# Nanobody variants against a DUF1033 family protein

Target, a DUF1033 family protein from Jeotgalibacillus: MWRIVQLKSDAEPWWFLDGWESDIVKEWTFETKKDSFTFYKELMEEQLLKYEKVRVKRGTQSAFWNADEFFFCDDCDEDLQVYHGFILFQQQMPFTKNHMTDDEKRFFDSIFTQQKEA

Starting nanobody, numbered sequentially along its chain: EVQLVESGGGVVQPGGSLRLSCAASGFTLGKHNMYWYRQAAGIERELIASISSDGRERYVKSVKGRFTISRDNSENTMYLQMNSLRAEDTGLYYCAKRRSPEELKNVPFEEELYYWGQGTLVTVSS

Computed backbone of the complex, before any changes:
Amino acid sequence: MWRIVQLKSDAEPWWFLDGWESDIVKEWTFETKKDSFTFYKELMEEQLLKYEKVRVKRGTQSAFWNADEFFFCDDCDEDLQVYHGFILFQQQMPFTKNHMTDDEKRFFDSIFTQQKEA
Amino acid sequence: EVQLVESGGGVVQPGGSLRLSCAASGFTLGKHNMYWYRQAAGIERELIASISSDGRERYVKSVKGRFTISRDNSENTMYLQMNSLRAEDTGLYYCAKRRSPEELKNVPFEEELYYWGQGTLVTVSS
Repeated sequence: MWRIVQLKSDAEPWWFLDGWESDIVKEWTFETKKDSFTFYKELMEEQLLKYEKVRVKRGTQSAFWNADEFFFCDDCDEDLQVYHGFILFQQQMPFTKNHMTDDEKRFFDSIFTQQKEA
Repeated sequence: EVQLVESGGGVVQPGGSLRLSCAASGFTLGKHNMYWYRQAAGIERELIASISSDGRERYVKSVKGRFTISRDNSENTMYLQMNSLRAEDTGLYYCAKRRSPEELKNVPFEEELYYWGQGTLVTVSS
């Protein structure tokens, strides 16, 4: 069982702060690795066209944002940055670079090559 | 100008406790989400706890139940109570404030997403 979850949150997805599951706004499930990887790539390509900023951790944990999209905070001196986060799961575990073959690492890295920082 | 000054670090034995302080100036601490990060040698800074402007506390799994984030708005100060300390808790501890969406329009690098203090060193050794 492969899963992709989309989060909408004031925090990036890779922290897994307690209660993070309440920020899930969408999820997709796949029976095969191949289908999940293809969908993830297409999903990320769609986000790269829509958002001006992106950061990726561990190969598959991505955050997308625009500086002009924020959560209104009535009691704050400032509003909160909205992050659109994505996590790829194999079973109940995040699927990350530690679990990848070299070919898989190249596949995921190629999705974000222009957005990766040194 | 936003400034954050951490204090309260030191050397402690496993199972011991420390209380860290983060004194803030240039903004009202209680009207922002505030964060504690730590950094072990050779590793990127990792988020460990947050407190929202409305007082909601959140923790990563490795510290939940052992660490408590809190604040005193009259002193413009945030705290981290660390109990049941372990060797893996050794590192530099930083408090942080995220830059506003408006400020983020002008930052070219990820490291500039936050204002940081200088850090306070916690060493847990037997």

All structures and effects on binding described here come from computation, not experiment.

1. Binder P101, in CDR3, rests against target D79. What does P101R do to the starting design?

Prediction: The modelled interface is essentially unchanged, so the starting design remains the current lead. The arginine forms a salt bridge with D79 and lies against target F70. Elsewhere, binder E103 no longer sits near the like charge of target E78, but binder K105 loses contact with target A67. These gains and losses may cancel.

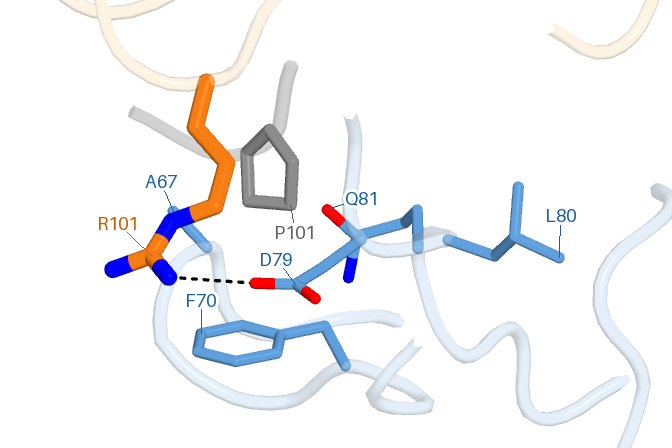
P101R near target F70 and D79, with the old side chain in gray, the new one in orange and target residues in blue. Dashes in these pictures mark polar contacts in a single prediction; some don't hold up in repeat predictions, and the text doesn't count them.

2. In CDR3, binder K97 forms a salt bridge with target E78. How does K97R, which keeps the positive charge, compare?

Prediction: The modelled interface deteriorates sharply, and the substitution is dropped. The variant cannot be placed reliably on the target, so there are no new contacts to interpret. One possibility is that arginine's broad guanidinium group does not fit where lysine's small amino group does.

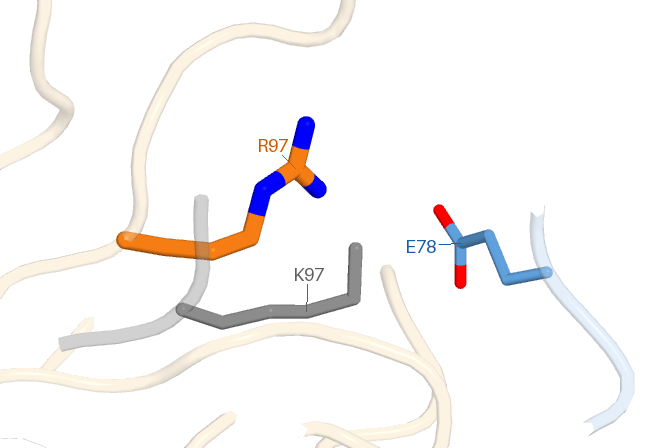
K97R shown with target E78.

3. Binder K31, in CDR1, lies against target D77, and their backbones share a hydrogen bond. What follows from K31R?

Prediction: The modelled interface improves, and this variant becomes the current lead. R31 keeps both contacts, adds a salt bridge with D77, and reaches target D75, touching it and hydrogen bonding to its backbone. Arginine's longer reach and extra hydrogen bond donors probably suit this acidic loop.

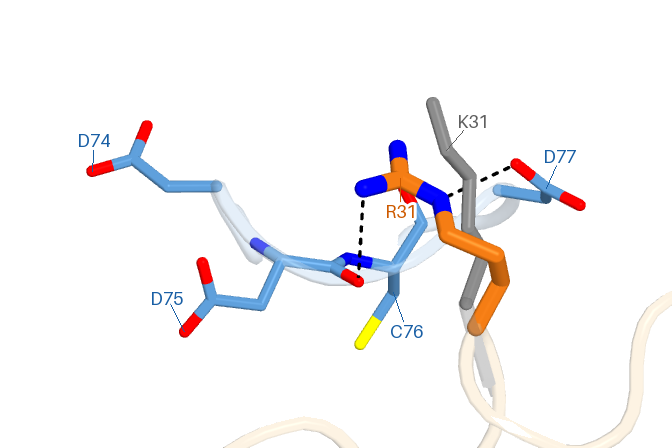
K31R beside target D74, D75, C76 and D77.

4. In the current lead, binder N33 of CDR1 only grazes target D10, C76 and L80. What is the effect of N33T?

Prediction: With threonine the modelled interface improves, and N33T is carried forward alongside K31R. T33 makes two hydrogen bonds with target E78, one involving backbone. Binder K97 loses its salt bridge with E78, binder S100 loses contact with the same residue, and binder R31 gives up its bond to target D75. A short hydroxyl side chain well placed for E78 appears to outweigh these losses.

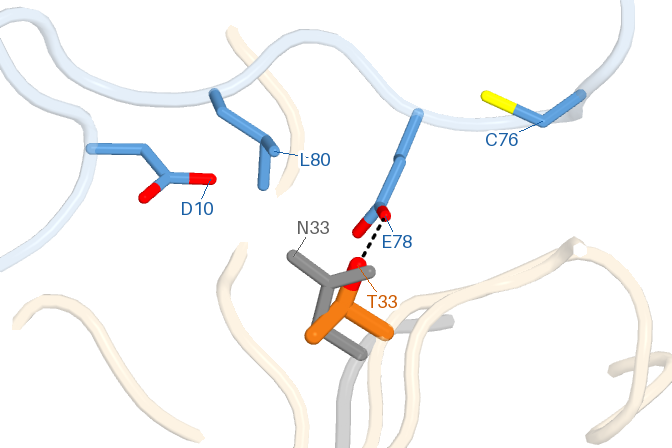
N33T among target D10, C76, E78 and L80.

5. Binder R98, in CDR3, sits against Y83 on a target strand. How does the design respond to R98P?

Prediction: The modelled interface deteriorates, so R98 stays. Proline loses the Y83 contact and merely brushes target E78. It is probably too short to replace arginine against the aromatic ring, and its rigid backbone may also reshape CDR3.

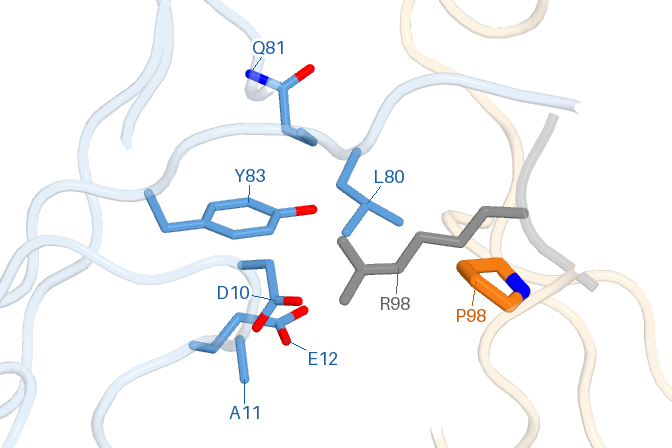
R98P with target residues including D10, E12, Q81 and Y83.

6. Binder Y59, in CDR2, holds target D18 through two hydrogen bonds involving backbone. What happens with Y59M?

Prediction: This substitution makes the modelled interface deteriorate and is not kept. M59 retains both bonds, and binder E110 gains a salt bridge with target R55, so the contacts do not explain the decline. The tyrosine ring may support the local fold in a way that flexible methionine cannot.

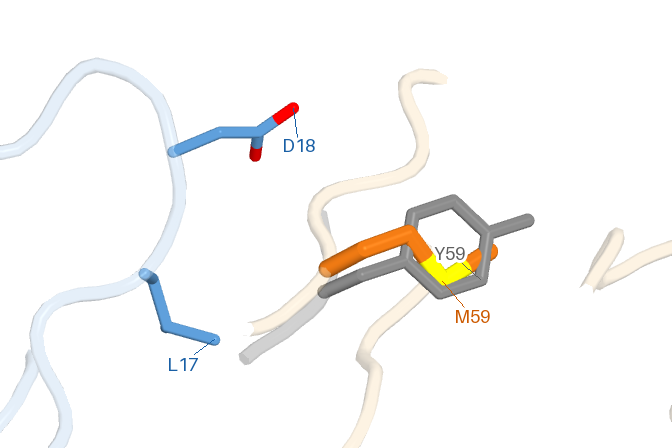
Y59M next to target L17 and D18.

7. In CDR2, binder R58 lies against target L17 and hydrogen bonds to the backbone of target D18, which binder Y59 also engages. What do R58W and Y59N do together?

Prediction: The modelled interface deteriorates greatly, and neither substitution is retained. No dependable binding arrangement emerges. Trading a positive charge for a bulky ring near an acidic loop could be costly, as could removing the tyrosine, but this variant cannot separate the two effects.

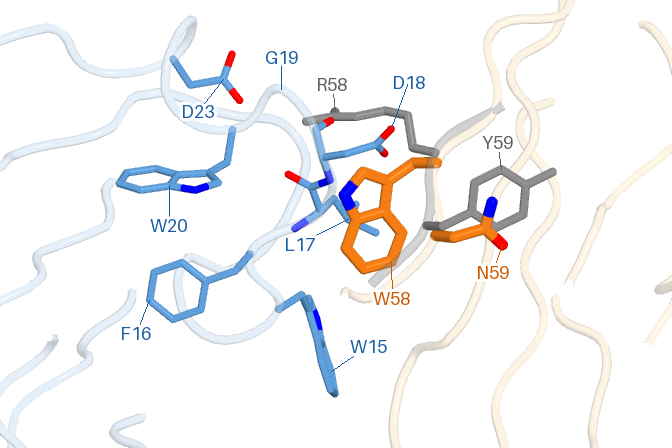
R58W and Y59N, with the variant laid onto the earlier design's pose, near target W15, L17, D18 and D23.

8. Binder T28, in CDR1, makes only glancing contact with target D77. What does T28K bring?

Prediction: The modelled interface holds about steady, and the current lead keeps T28. Lysine likewise scarcely reaches D77 and forms no salt bridge. An opposite charge at the rim probably adds little unless it is positioned to pair with the acid.

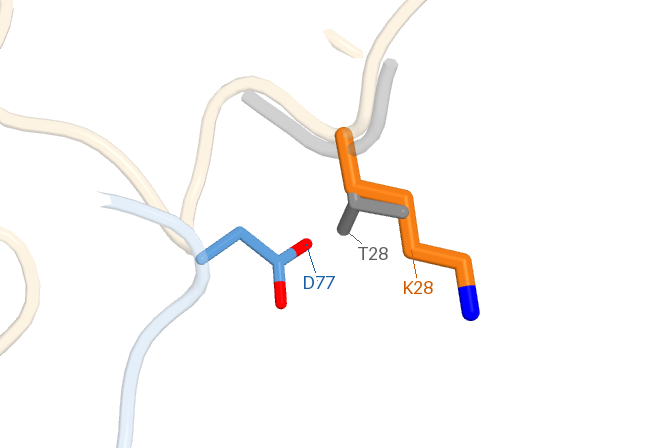
T28K shown with target D77.

9. Binder H32, in CDR1, nestles against target D77 and E78. How does H32F fare?

Prediction: There is no appreciable change in the modelled interface, and H32 remains. Phenylalanine touches the same two residues. This suggests that the side chain mainly supplies surface against the loop, with little depending on histidine's ring nitrogens.

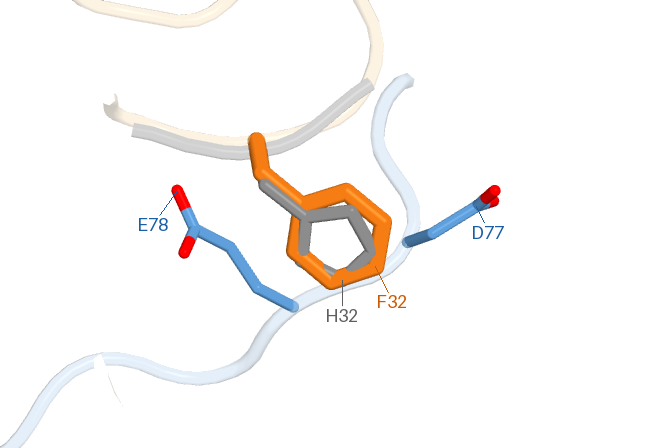
H32F beside target D77 and E78.

10. Binder Y59 of CDR2 has its two hydrogen bonds with target D18. What is the result of Y59L?

Prediction: With leucine the modelled interface deteriorates, so tyrosine is retained. L59 keeps the bond between the two backbones but loses the other, while binder E110 pairs with target R55. The missing bond is unlikely to be the whole cause, because methionine keeps it and also falls behind. Loss of the tyrosine side chain itself is the more plausible common factor.

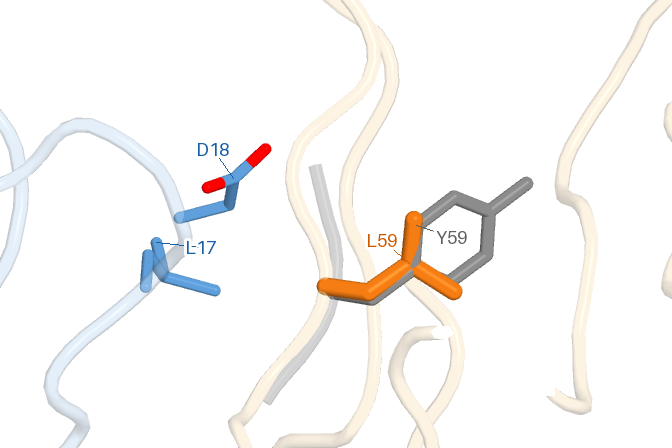
Y59L next to target L17 and D18.

11. Binder S53, in CDR2, lightly brushes target C76. What happens on introducing S53L?

Prediction: The modelled interface deteriorates severely, and the variant is set aside. Leucine makes contact with target C73 and C76, and binder E110 again pairs with target R55. However, binder R31 loses its backbone hydrogen bond with target D77, and binder R58 loses its bond to the backbone of target D18. The larger side chain probably wedges the surfaces out of alignment.

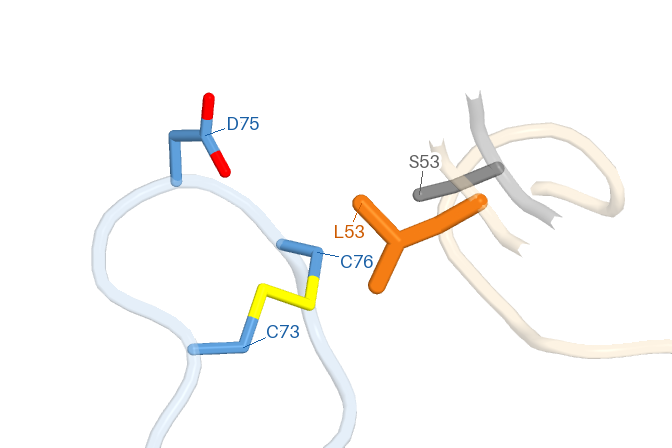
S53L near target C73, D75 and C76.

12. Binder R31, in CDR1, touches target C76 and D77, holding the latter by a salt bridge and a backbone hydrogen bond. How does R31N compare?

Prediction: The modelled interface deteriorates, leaving R31 in place. Asparagine still touches D77 and keeps the backbone bond, but an ordinary hydrogen bond replaces the salt bridge and the C76 contact disappears. Since lysine also ranks below arginine, this site seems to reward both the charge and the reach of the guanidinium group.

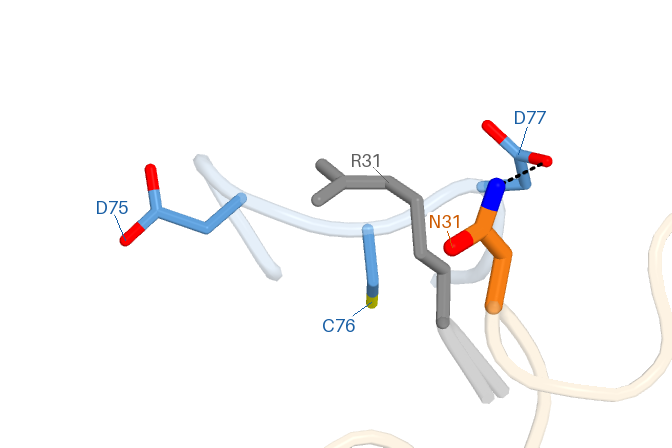
R31N beside target D75, C76 and D77.

13. Binder H32 of CDR1 lies against the acidic target pair D77 and E78. What does H32R do?

Prediction: The modelled interface stays about level, and the substitution is not adopted. Arginine keeps both contacts and adds a hydrogen bond to the D77 backbone, but forms no salt bridge. Histidine, phenylalanine and arginine rank alike, which suggests that covering this surface matters more than charge.

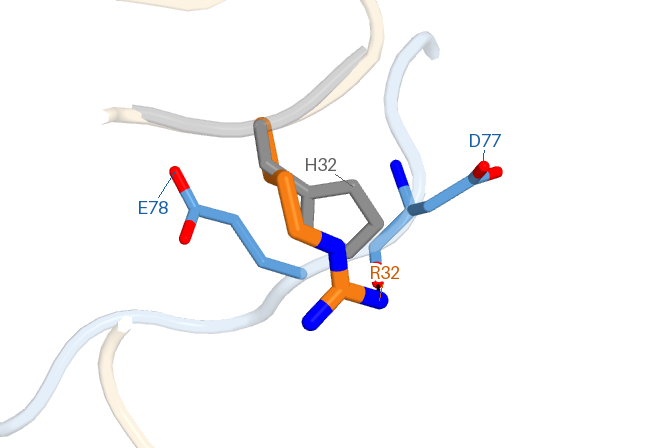
H32R shown with target D77 and E78.

14. In CDR3 of the current lead, P101 rests on target F70 and D79, while binder L113 just skims target Y83. What comes of combining P101R and L113Y?

Prediction: Together they improve the modelled interface, and the variant becomes the current lead. R101 touches F70 but not D79, and Y113 settles against target W65. Binder E44 and E110 gain salt bridges with target R55, although E110 also approaches the like charge of target E12. The new aromatic contact is a plausible contributor, given that P101R alone changes little in the starting design. L113Y is never tested alone, however, so the gain belongs to the pair.

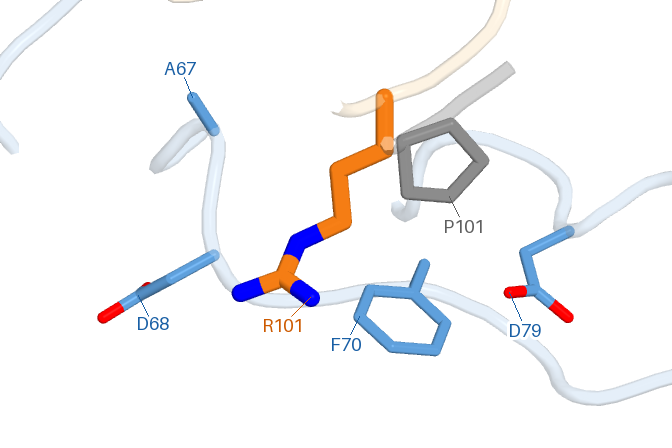
P101R among target A67, D68, F70 and D79.

15. Binder H32, in CDR1, contacts target D77 and E78, and binder E57, in CDR2, hardly meets target D18. What is the joint effect of H32R and E57I?

Prediction: The modelled interface deteriorates, and both substitutions are discarded. R32 keeps its contacts and bonds to the D77 backbone, while I57 remains at the fringe of D18. Binder S53 and R98 gain contacts with target C76 and Q81, respectively, so the contacts offer no clear cause. The neutral result of H32R in an earlier lead casts suspicion on E57I, but the combination could also be responsible.

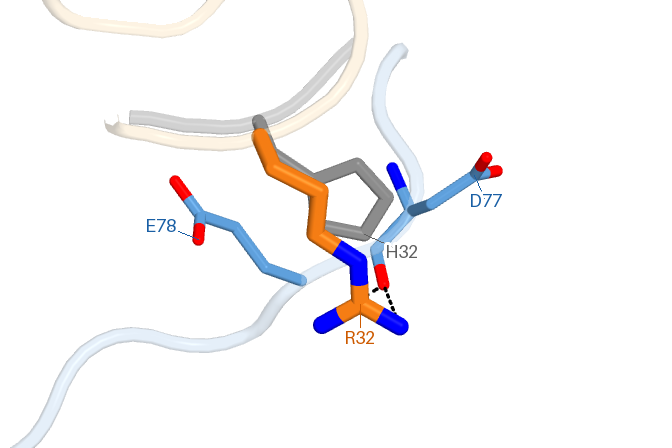
H32R next to target D77 and E78.

The best design overall is variant 14, which carries K31R, N33T, P101R and L113Y. Its modelled interface is greatly improved over the start and is predicted with confidence.

Final nanobody: EVQLVESGGGVVQPGGSLRLSCAASGFTLGRHTMYWYRQAAGIERELIASISSDGRERYVKSVKGRFTISRDNSENTMYLQMNSLRAEDTGLYYCAKRRSREELKNVPFEEEYYYWGQGTLVTVSS

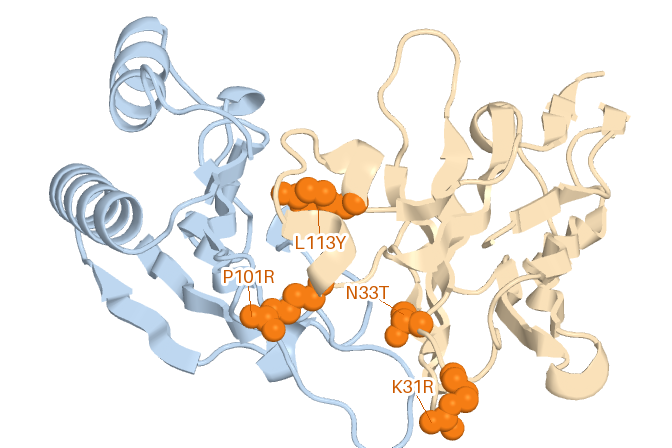
The whole final complex, with the target in pale blue, the binder in pale orange and side chains that differ from the start as orange spheres.

What does this target want from a binder? Along its acidic loop around D77 and E78, the predictions favor precisely placed hydrogen bonding partners in CDR1: arginine at binder position 31 for D77 and threonine at 33 for E78. Position 32 accepts several sizeable side chains, and added positive charge there or at 28 brings no clear predicted gain.

Across target D10 to D18, the favored design combines charge pairing with hydrophobic contact. Binder R58 pairs with D10 and lies on L17, while binder Y59 and K64 hold D18, with tyrosine preferred over methionine or leucine at 59. From the binder framework, E46 and L47 cover target W15, and E44 pairs with target R55 and K57. In CDR3, the predictions favor long or aromatic side chains against the target's rings: binder R98 on target Y83 and, as a pair, binder R101 and Y113 on target F70 and W65.

The predictions disfavor bulky leucine at binder position 53, proline at 98, asparagine at 31, and the combinations R58W with Y59N and H32R with E57I. They also favor keeping lysine at 97, where even the conservative change to arginine is costly in the starting design.